Researcher: The target is a MerR family transcriptional regulator from Betaproteobacteria.

Target sequence: MSEERLFTISDLARDFDITLRTIRFYEEQGLIEPQREGRQRLFTHRDRARLKLILRGKRIGLALSEIREILDLYELARDEASQSLKLLQLLSERKKQLEEQRNDIDAVLSEIVVLEGHCRQVIDTMTGKDATA

Starting minibinder: SLPPSVLRAAQVLGLLTDDPEVYERALELLEEAAARGEPLDFDVIARIDQQAEQDVARRRAAQ

All structures and effects on binding discussed here are computed predictions, not measurements.

The first step is P4W, in the binder's first helix, where Pro4 has no steady contact with the target. How does it fare?

Modeller: It ranks lower than the starting design, which remains the parent sequence. The variant cannot be placed on the target with confidence, so there are no contacts to explain the drop.

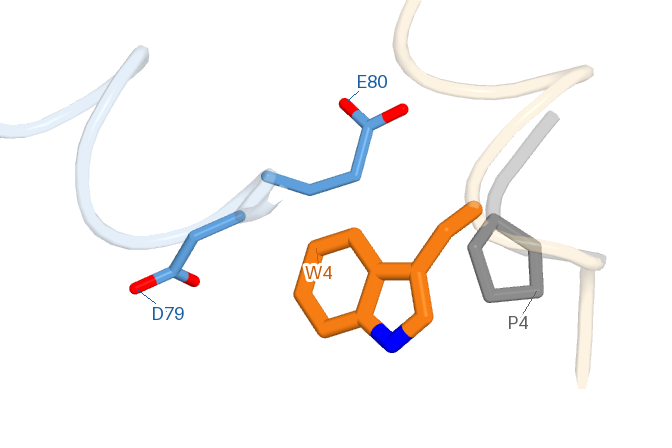
P4W is shown with the old side chain in gray, the new one in orange, and target residues Asp79 and Glu80 in blue. Each close-up shows one of several predicted models, with close polar atoms joined by dashes; only those that persist from model to model count as bonds in the text.

Researcher: What about R8A+L16F? Binder Arg8 hydrogen-bonds to the backbone of target Tyr74 and Ala77 and rests against Ala77. Binder Leu16 lies against target Ala49 and Leu53, with a backbone hydrogen bond to Lys52.

Modeller: The calculation strongly disfavors the pair and gives no reliable binding arrangement. Alanine cannot make arginine's side-chain hydrogen bonds, and phenylalanine may be too bulky for leucine's place, but their effects cannot be separated here.

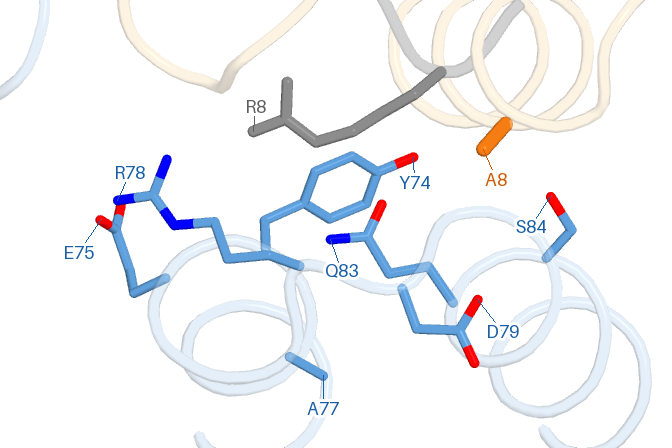
The R8A site is shown with nearby target residues, including Tyr74, Ala77 and Gln83.

Researcher: And L16A alone, changing the leucine that meets target Ala49 and Leu53?

Modeller: It ranks lower, and the binder's placement is uncertain. Alanine keeps the backbone but loses most of the hydrophobic side chain, so it probably covers that nonpolar patch less well.

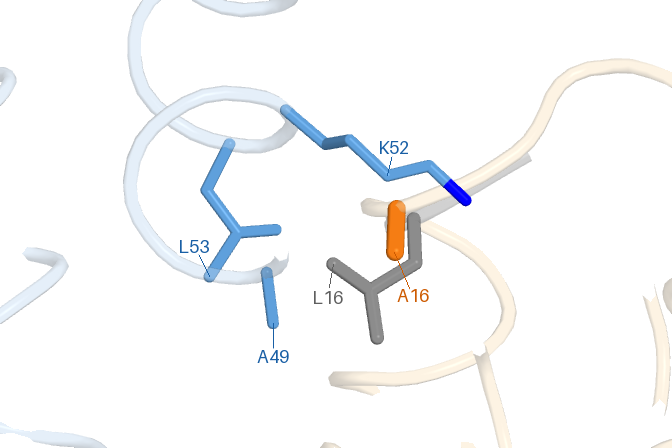
L16A is shown beside target Ala49, Lys52 and Leu53.

Researcher: F42M is in the binder's third helix, where Phe42 nestles against target Arg46, Ala49, Arg50, Leu53 and Glu75. What does methionine do?

Modeller: It is disfavored, and no dependable complex emerges. Methionine is hydrophobic too, but a flexible chain may fill this space less well than a broad, rigid ring.

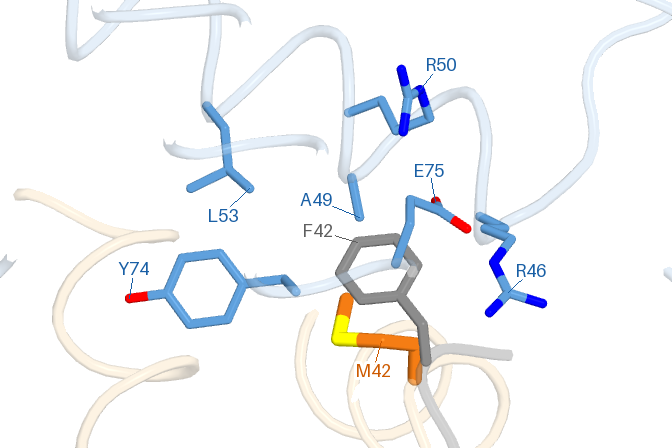
F42M is shown among target Arg46, Ala49, Arg50, Leu53, Tyr74 and Glu75.

Researcher: In the first helix, binder Gln11 touches target Tyr74 and hydrogen-bonds to it. How does Q11Y compare?

Modeller: It ranks far lower than the parent sequence. With no trustworthy pose, I can only infer that a large aromatic ring fits poorly beside target Tyr74.

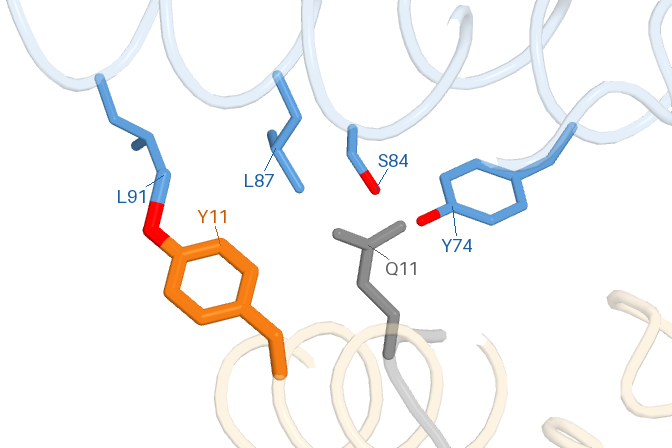
Q11Y is shown with target Tyr74, Ser84, Leu87 and Leu91.

Researcher: R8P+Q11Y changes both of the binder residues that hydrogen-bond to target Tyr74. What happens?

Modeller: This ranks lower, again without a convincing placement. Proline lacks arginine's hydrogen-bond donors and tends to disturb helices. The drop is smaller than for Q11Y alone, but with both poses uncertain, that difference has no structural explanation.

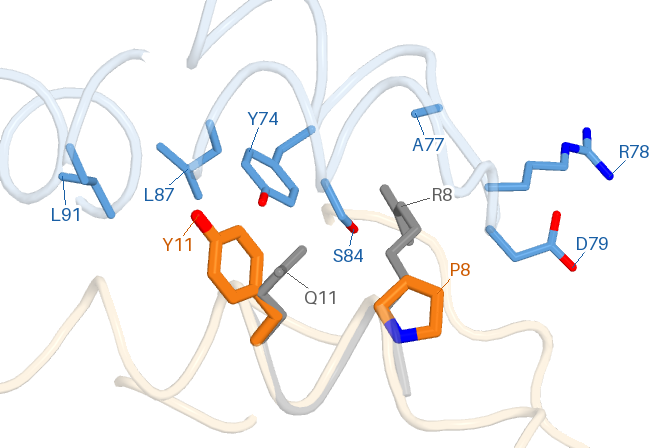
R8P+Q11Y is laid onto the parent sequence's pose, near target Tyr74, Ala77, Ser84 and Leu87.

Researcher: Next is L16Y+D18S. Binder Leu16 sits on target Ala49 and Leu53, while Asp18, in the binder loop just after it, forms a salt bridge with target Arg59.

Modeller: The pair is disfavored, so the starting design is still the parent sequence. The model cannot settle how this variant sits. Tyrosine may crowd the nonpolar patch, and serine gives up the charge needed for the salt bridge; either or both could matter.

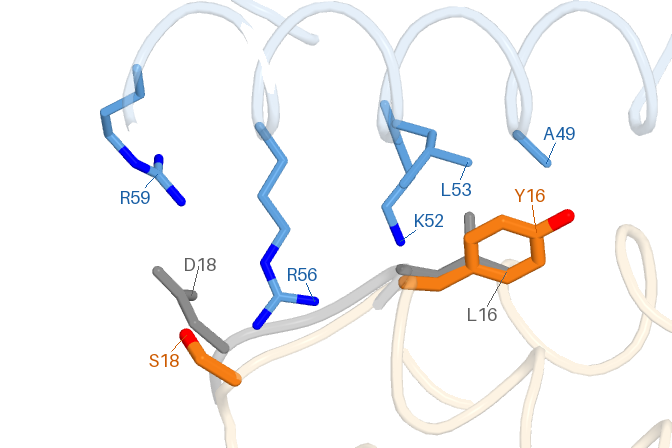
L16Y+D18S is shown with target Ala49, Lys52, Leu53, Arg56 and Arg59.

Researcher: What about Q11E+V12I? Binder Gln11 and Val12 both lean on target Tyr74, and Gln11 also hydrogen-bonds to it.

Modeller: This ranks higher and becomes the parent sequence. Binder Glu11 keeps both interactions with target Tyr74, adds a hydrogen bond to Ser84, and touches Ser84 and Leu87. Binder Ile12 still meets target Tyr74.

Glutamate is about the size of glutamine, and its carboxylate is well suited to accepting hydrogen bonds from the two hydroxyls. Isoleucine adds a little hydrophobic surface and suits a helix better than valine. Both are plausible contributors, and neither is tested alone.

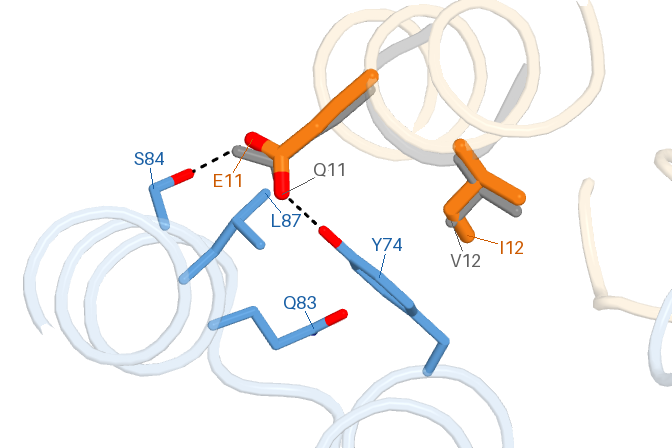
Q11E+V12I is shown with target Tyr74, Gln83, Ser84 and Leu87.

Researcher: In the third helix, binder Gln50 lies against target His45 and Arg48 and hydrogen-bonds to Arg48. What does Q50Y do?

Modeller: The calculation strongly favors it, and it joins Q11E+V12I in the parent sequence. Binder Tyr50 loses the hydrogen bond but stays against target His45 and Arg48, and now reaches Phe7. Those three target side chains all offer flat surfaces, so packing a ring among them is probably worth more than the lost polar contact.

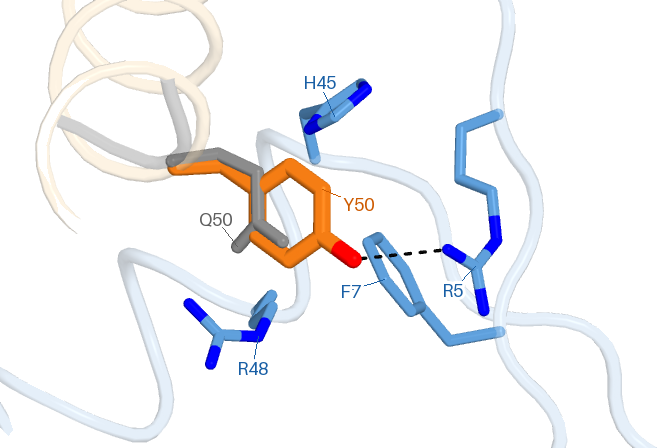
Q50Y is shown with target Arg5, Phe7, His45 and Arg48.

Researcher: E31L is in the binder's second helix, where Glu31 makes no consistent target contact. How does it rank?

Modeller: About level with the parent sequence, so it is not carried forward. Leu31 makes no consistent contact either, which likely explains why trading a charge for a hydrophobic group matters so little.

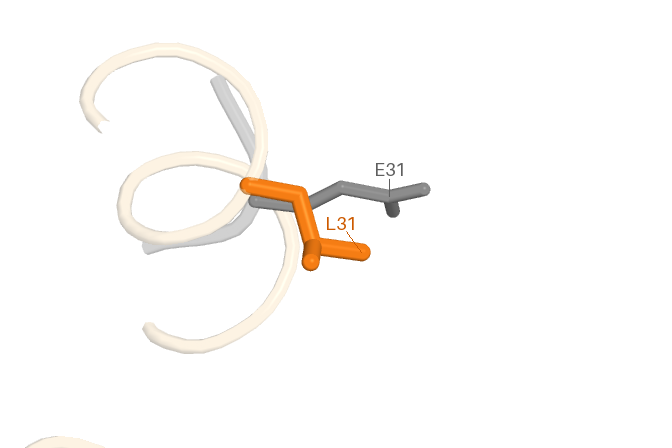
E31L is shown with no target residue close enough to draw.

Researcher: And E24Q? Binder Glu24 is in the same helix, also without a steady partner on the target.

Modeller: The ranking is essentially unchanged, and the parent sequence stays. Gln24 gains no partner. Elsewhere, binder Arg8 stops packing against target Gln83, apparently at little cost.

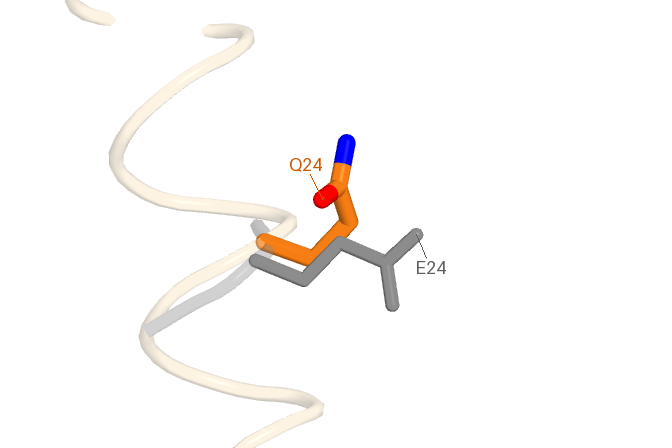
E24Q is shown without any target residue in drawing range.

Researcher: E21D+Q54E changes binder Glu21 in the second helix and Gln54 in the third, neither in regular contact with the target. What is the result?

Modeller: The pair is neither favored nor disfavored, and is not kept. Neither new side chain engages the target, so the interface probably feels little of the change.

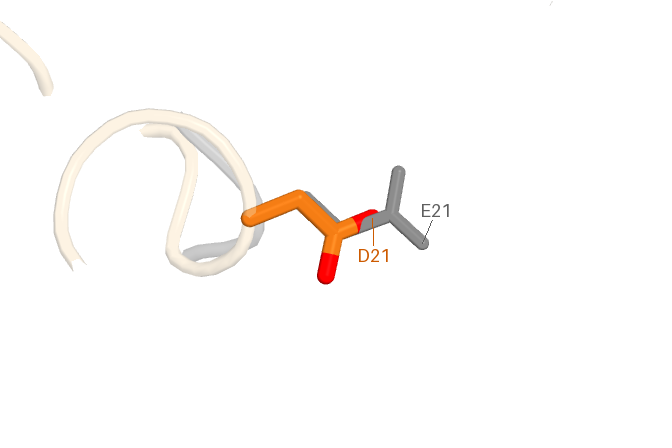
The E21D site is shown, with no target residue near enough to appear.

Researcher: What does Q54E do by itself at that noncontacting position?

Modeller: It also ranks about the same and is left behind. Binder Glu54 finds no lasting partner. This suggests that the previous pair does not hide two opposing effects.

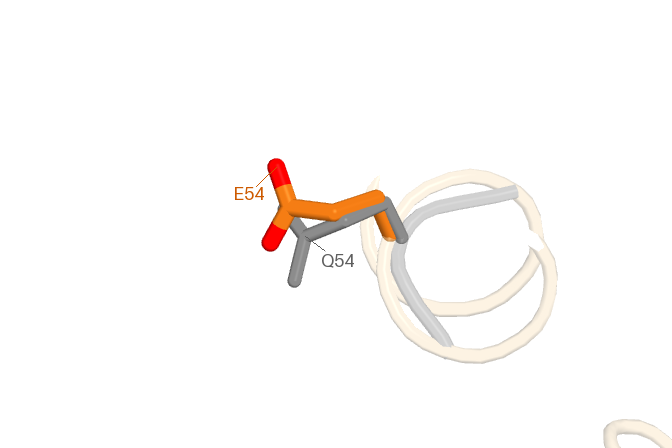
Q54E is shown with no target residue close enough to include.

Researcher: D41T lies in the binder loop just before Phe42, and Asp41 has no stable target contact. How does threonine fare?

Modeller: The calculation shows no clear preference, so Asp41 stays. Thr41 forms no stable contact either, so being next to an interface residue does not seem enough to make this substitution count.

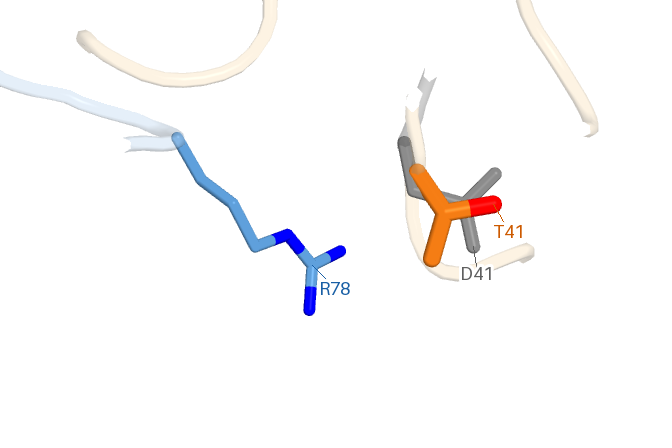
D41T is shown with target Arg78.

Researcher: What about L29I, in the second helix? Binder Leu29 has no persistent contact with the target.

Modeller: It ranks alongside the parent sequence, which is retained. Ile29 likewise stays out of the interface, and the binder presumably tolerates a similar hydrophobic side chain there.

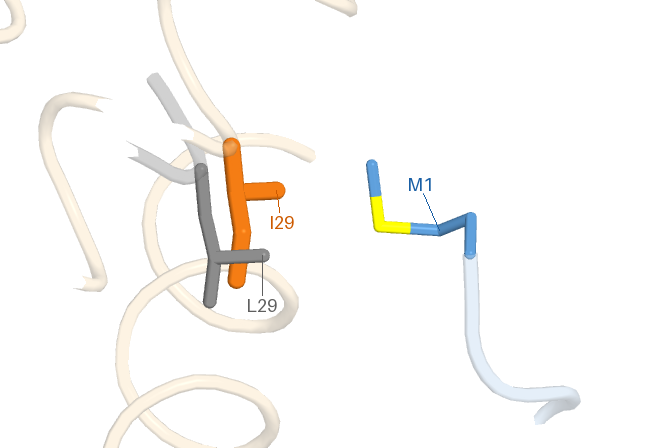
L29I is shown with target Met1.

Researcher: Next is R8D. In the current parent sequence, binder Arg8 hydrogen-bonds to the backbone of target Tyr74 and to Gln83, and lies along Glu80 and Gln83.

Modeller: That ranks lower and is not adopted. Binder Asp8 only grazes target Glu80. Aspartate is probably too short to reach arginine's partners, cannot donate the same hydrogen bonds, and brings a negative charge near that glutamate.

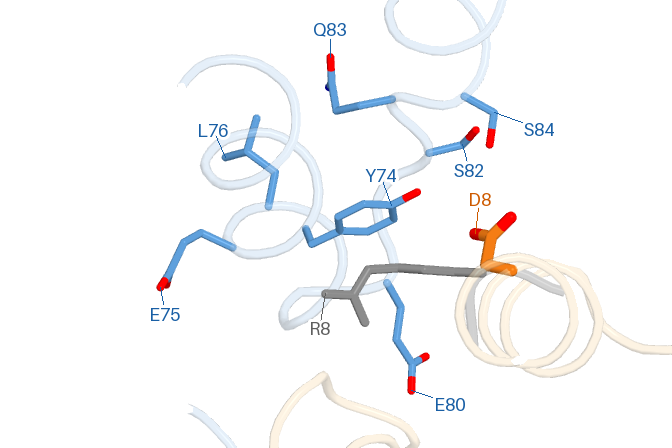
R8D is shown with surrounding target residues, including Tyr74, Glu80 and Gln83.

Researcher: And F42K+D43N? Binder Phe42 now sits against target Arg46, Ala49, Arg50 and Leu53, while binder Asp43 touches target Arg46 and forms a salt bridge with it.

Modeller: The pair ranks far lower. Binder Lys42 touches target Arg46, Tyr74 and Glu75 and makes a backbone hydrogen bond with Tyr74, but no longer meets Ala49, Arg50 or Leu53. Binder Asn43 hardly reaches target Arg46, and the salt bridge is gone. The first helix is affected too: binder Glu11 loses its hydrogen bond and packing with target Tyr74, and binder Arg8 its packing with target Gln83.

The likely cost is lost hydrophobic cover together with a more positive surface facing the target's arginines, though the share of each substitution is unknown.

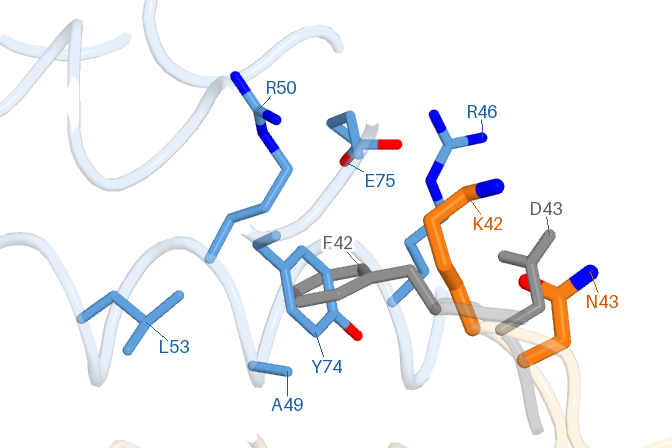
F42K+D43N is shown with target Arg46, Ala49, Arg50, Leu53, Tyr74 and Glu75.

Researcher: Which design is best overall?

Modeller: The one carrying Q11E+V12I+Q50Y. It ranks far higher than the starting design, and its interface is predicted with confidence.

Final sequence: SLPPSVLRAAEILGLLTDDPEVYERALELLEEAAARGEPLDFDVIARIDYQAEQDVARRRAAQ

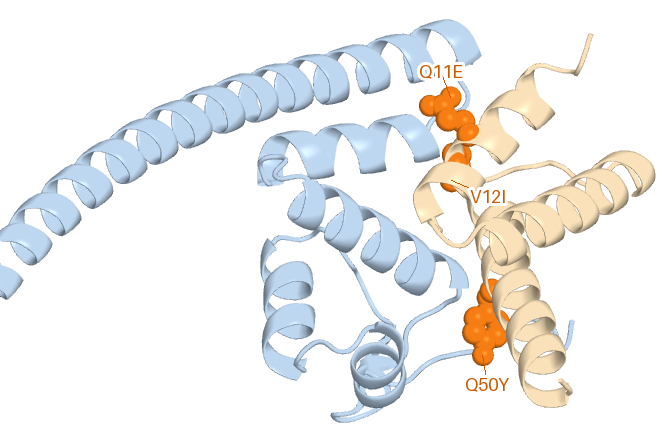
The whole final complex is shown with the target in pale blue, the binder in pale orange, and the Q11E+V12I+Q50Y side chains as orange spheres.

Researcher: What does this target want from a binder?

Modeller: The predictions favor an interface built from the binder's first helix, the loop after it and the third helix. In the first helix, they favor a long hydrogen-bond donor, arginine, at position 8. They also favor Glu11 and Ile12 as a pair against target Tyr74, with the glutamate reaching target Ser84. Binder Leu16 supplies hydrophobic cover for target Ala49 and Leu53. Binder Leu15 meets target Tyr74 and Leu87, and the backbone at binder positions 14, 15 and 17 hydrogen-bonds to target Arg56, though those positions are untested.

In the third helix, the predictions favor two aromatic rings: phenylalanine at 42, over target Ala49 and Leu53, and tyrosine at 50, against target Phe7, His45 and Arg48. That tyrosine is the clearest single gain in predicted binding. Around these contacts, binder Asp18, Asp43, Asp49 and Glu53 pair with the target's arginines and Lys52, and binder Arg47 with target Glu4, although no step isolates any of these salt bridges.

The calculation argues against tryptophan at binder position 4, aspartate at 8, tyrosine at 11, alanine at 16 and methionine at 42, and against lysine at 42 combined with asparagine at 43. An added ring therefore seems to help only where the target offers a matching surface. The substitutions at noncontacting positions in the second helix, and at 41 and 54, leave predicted binding about the same.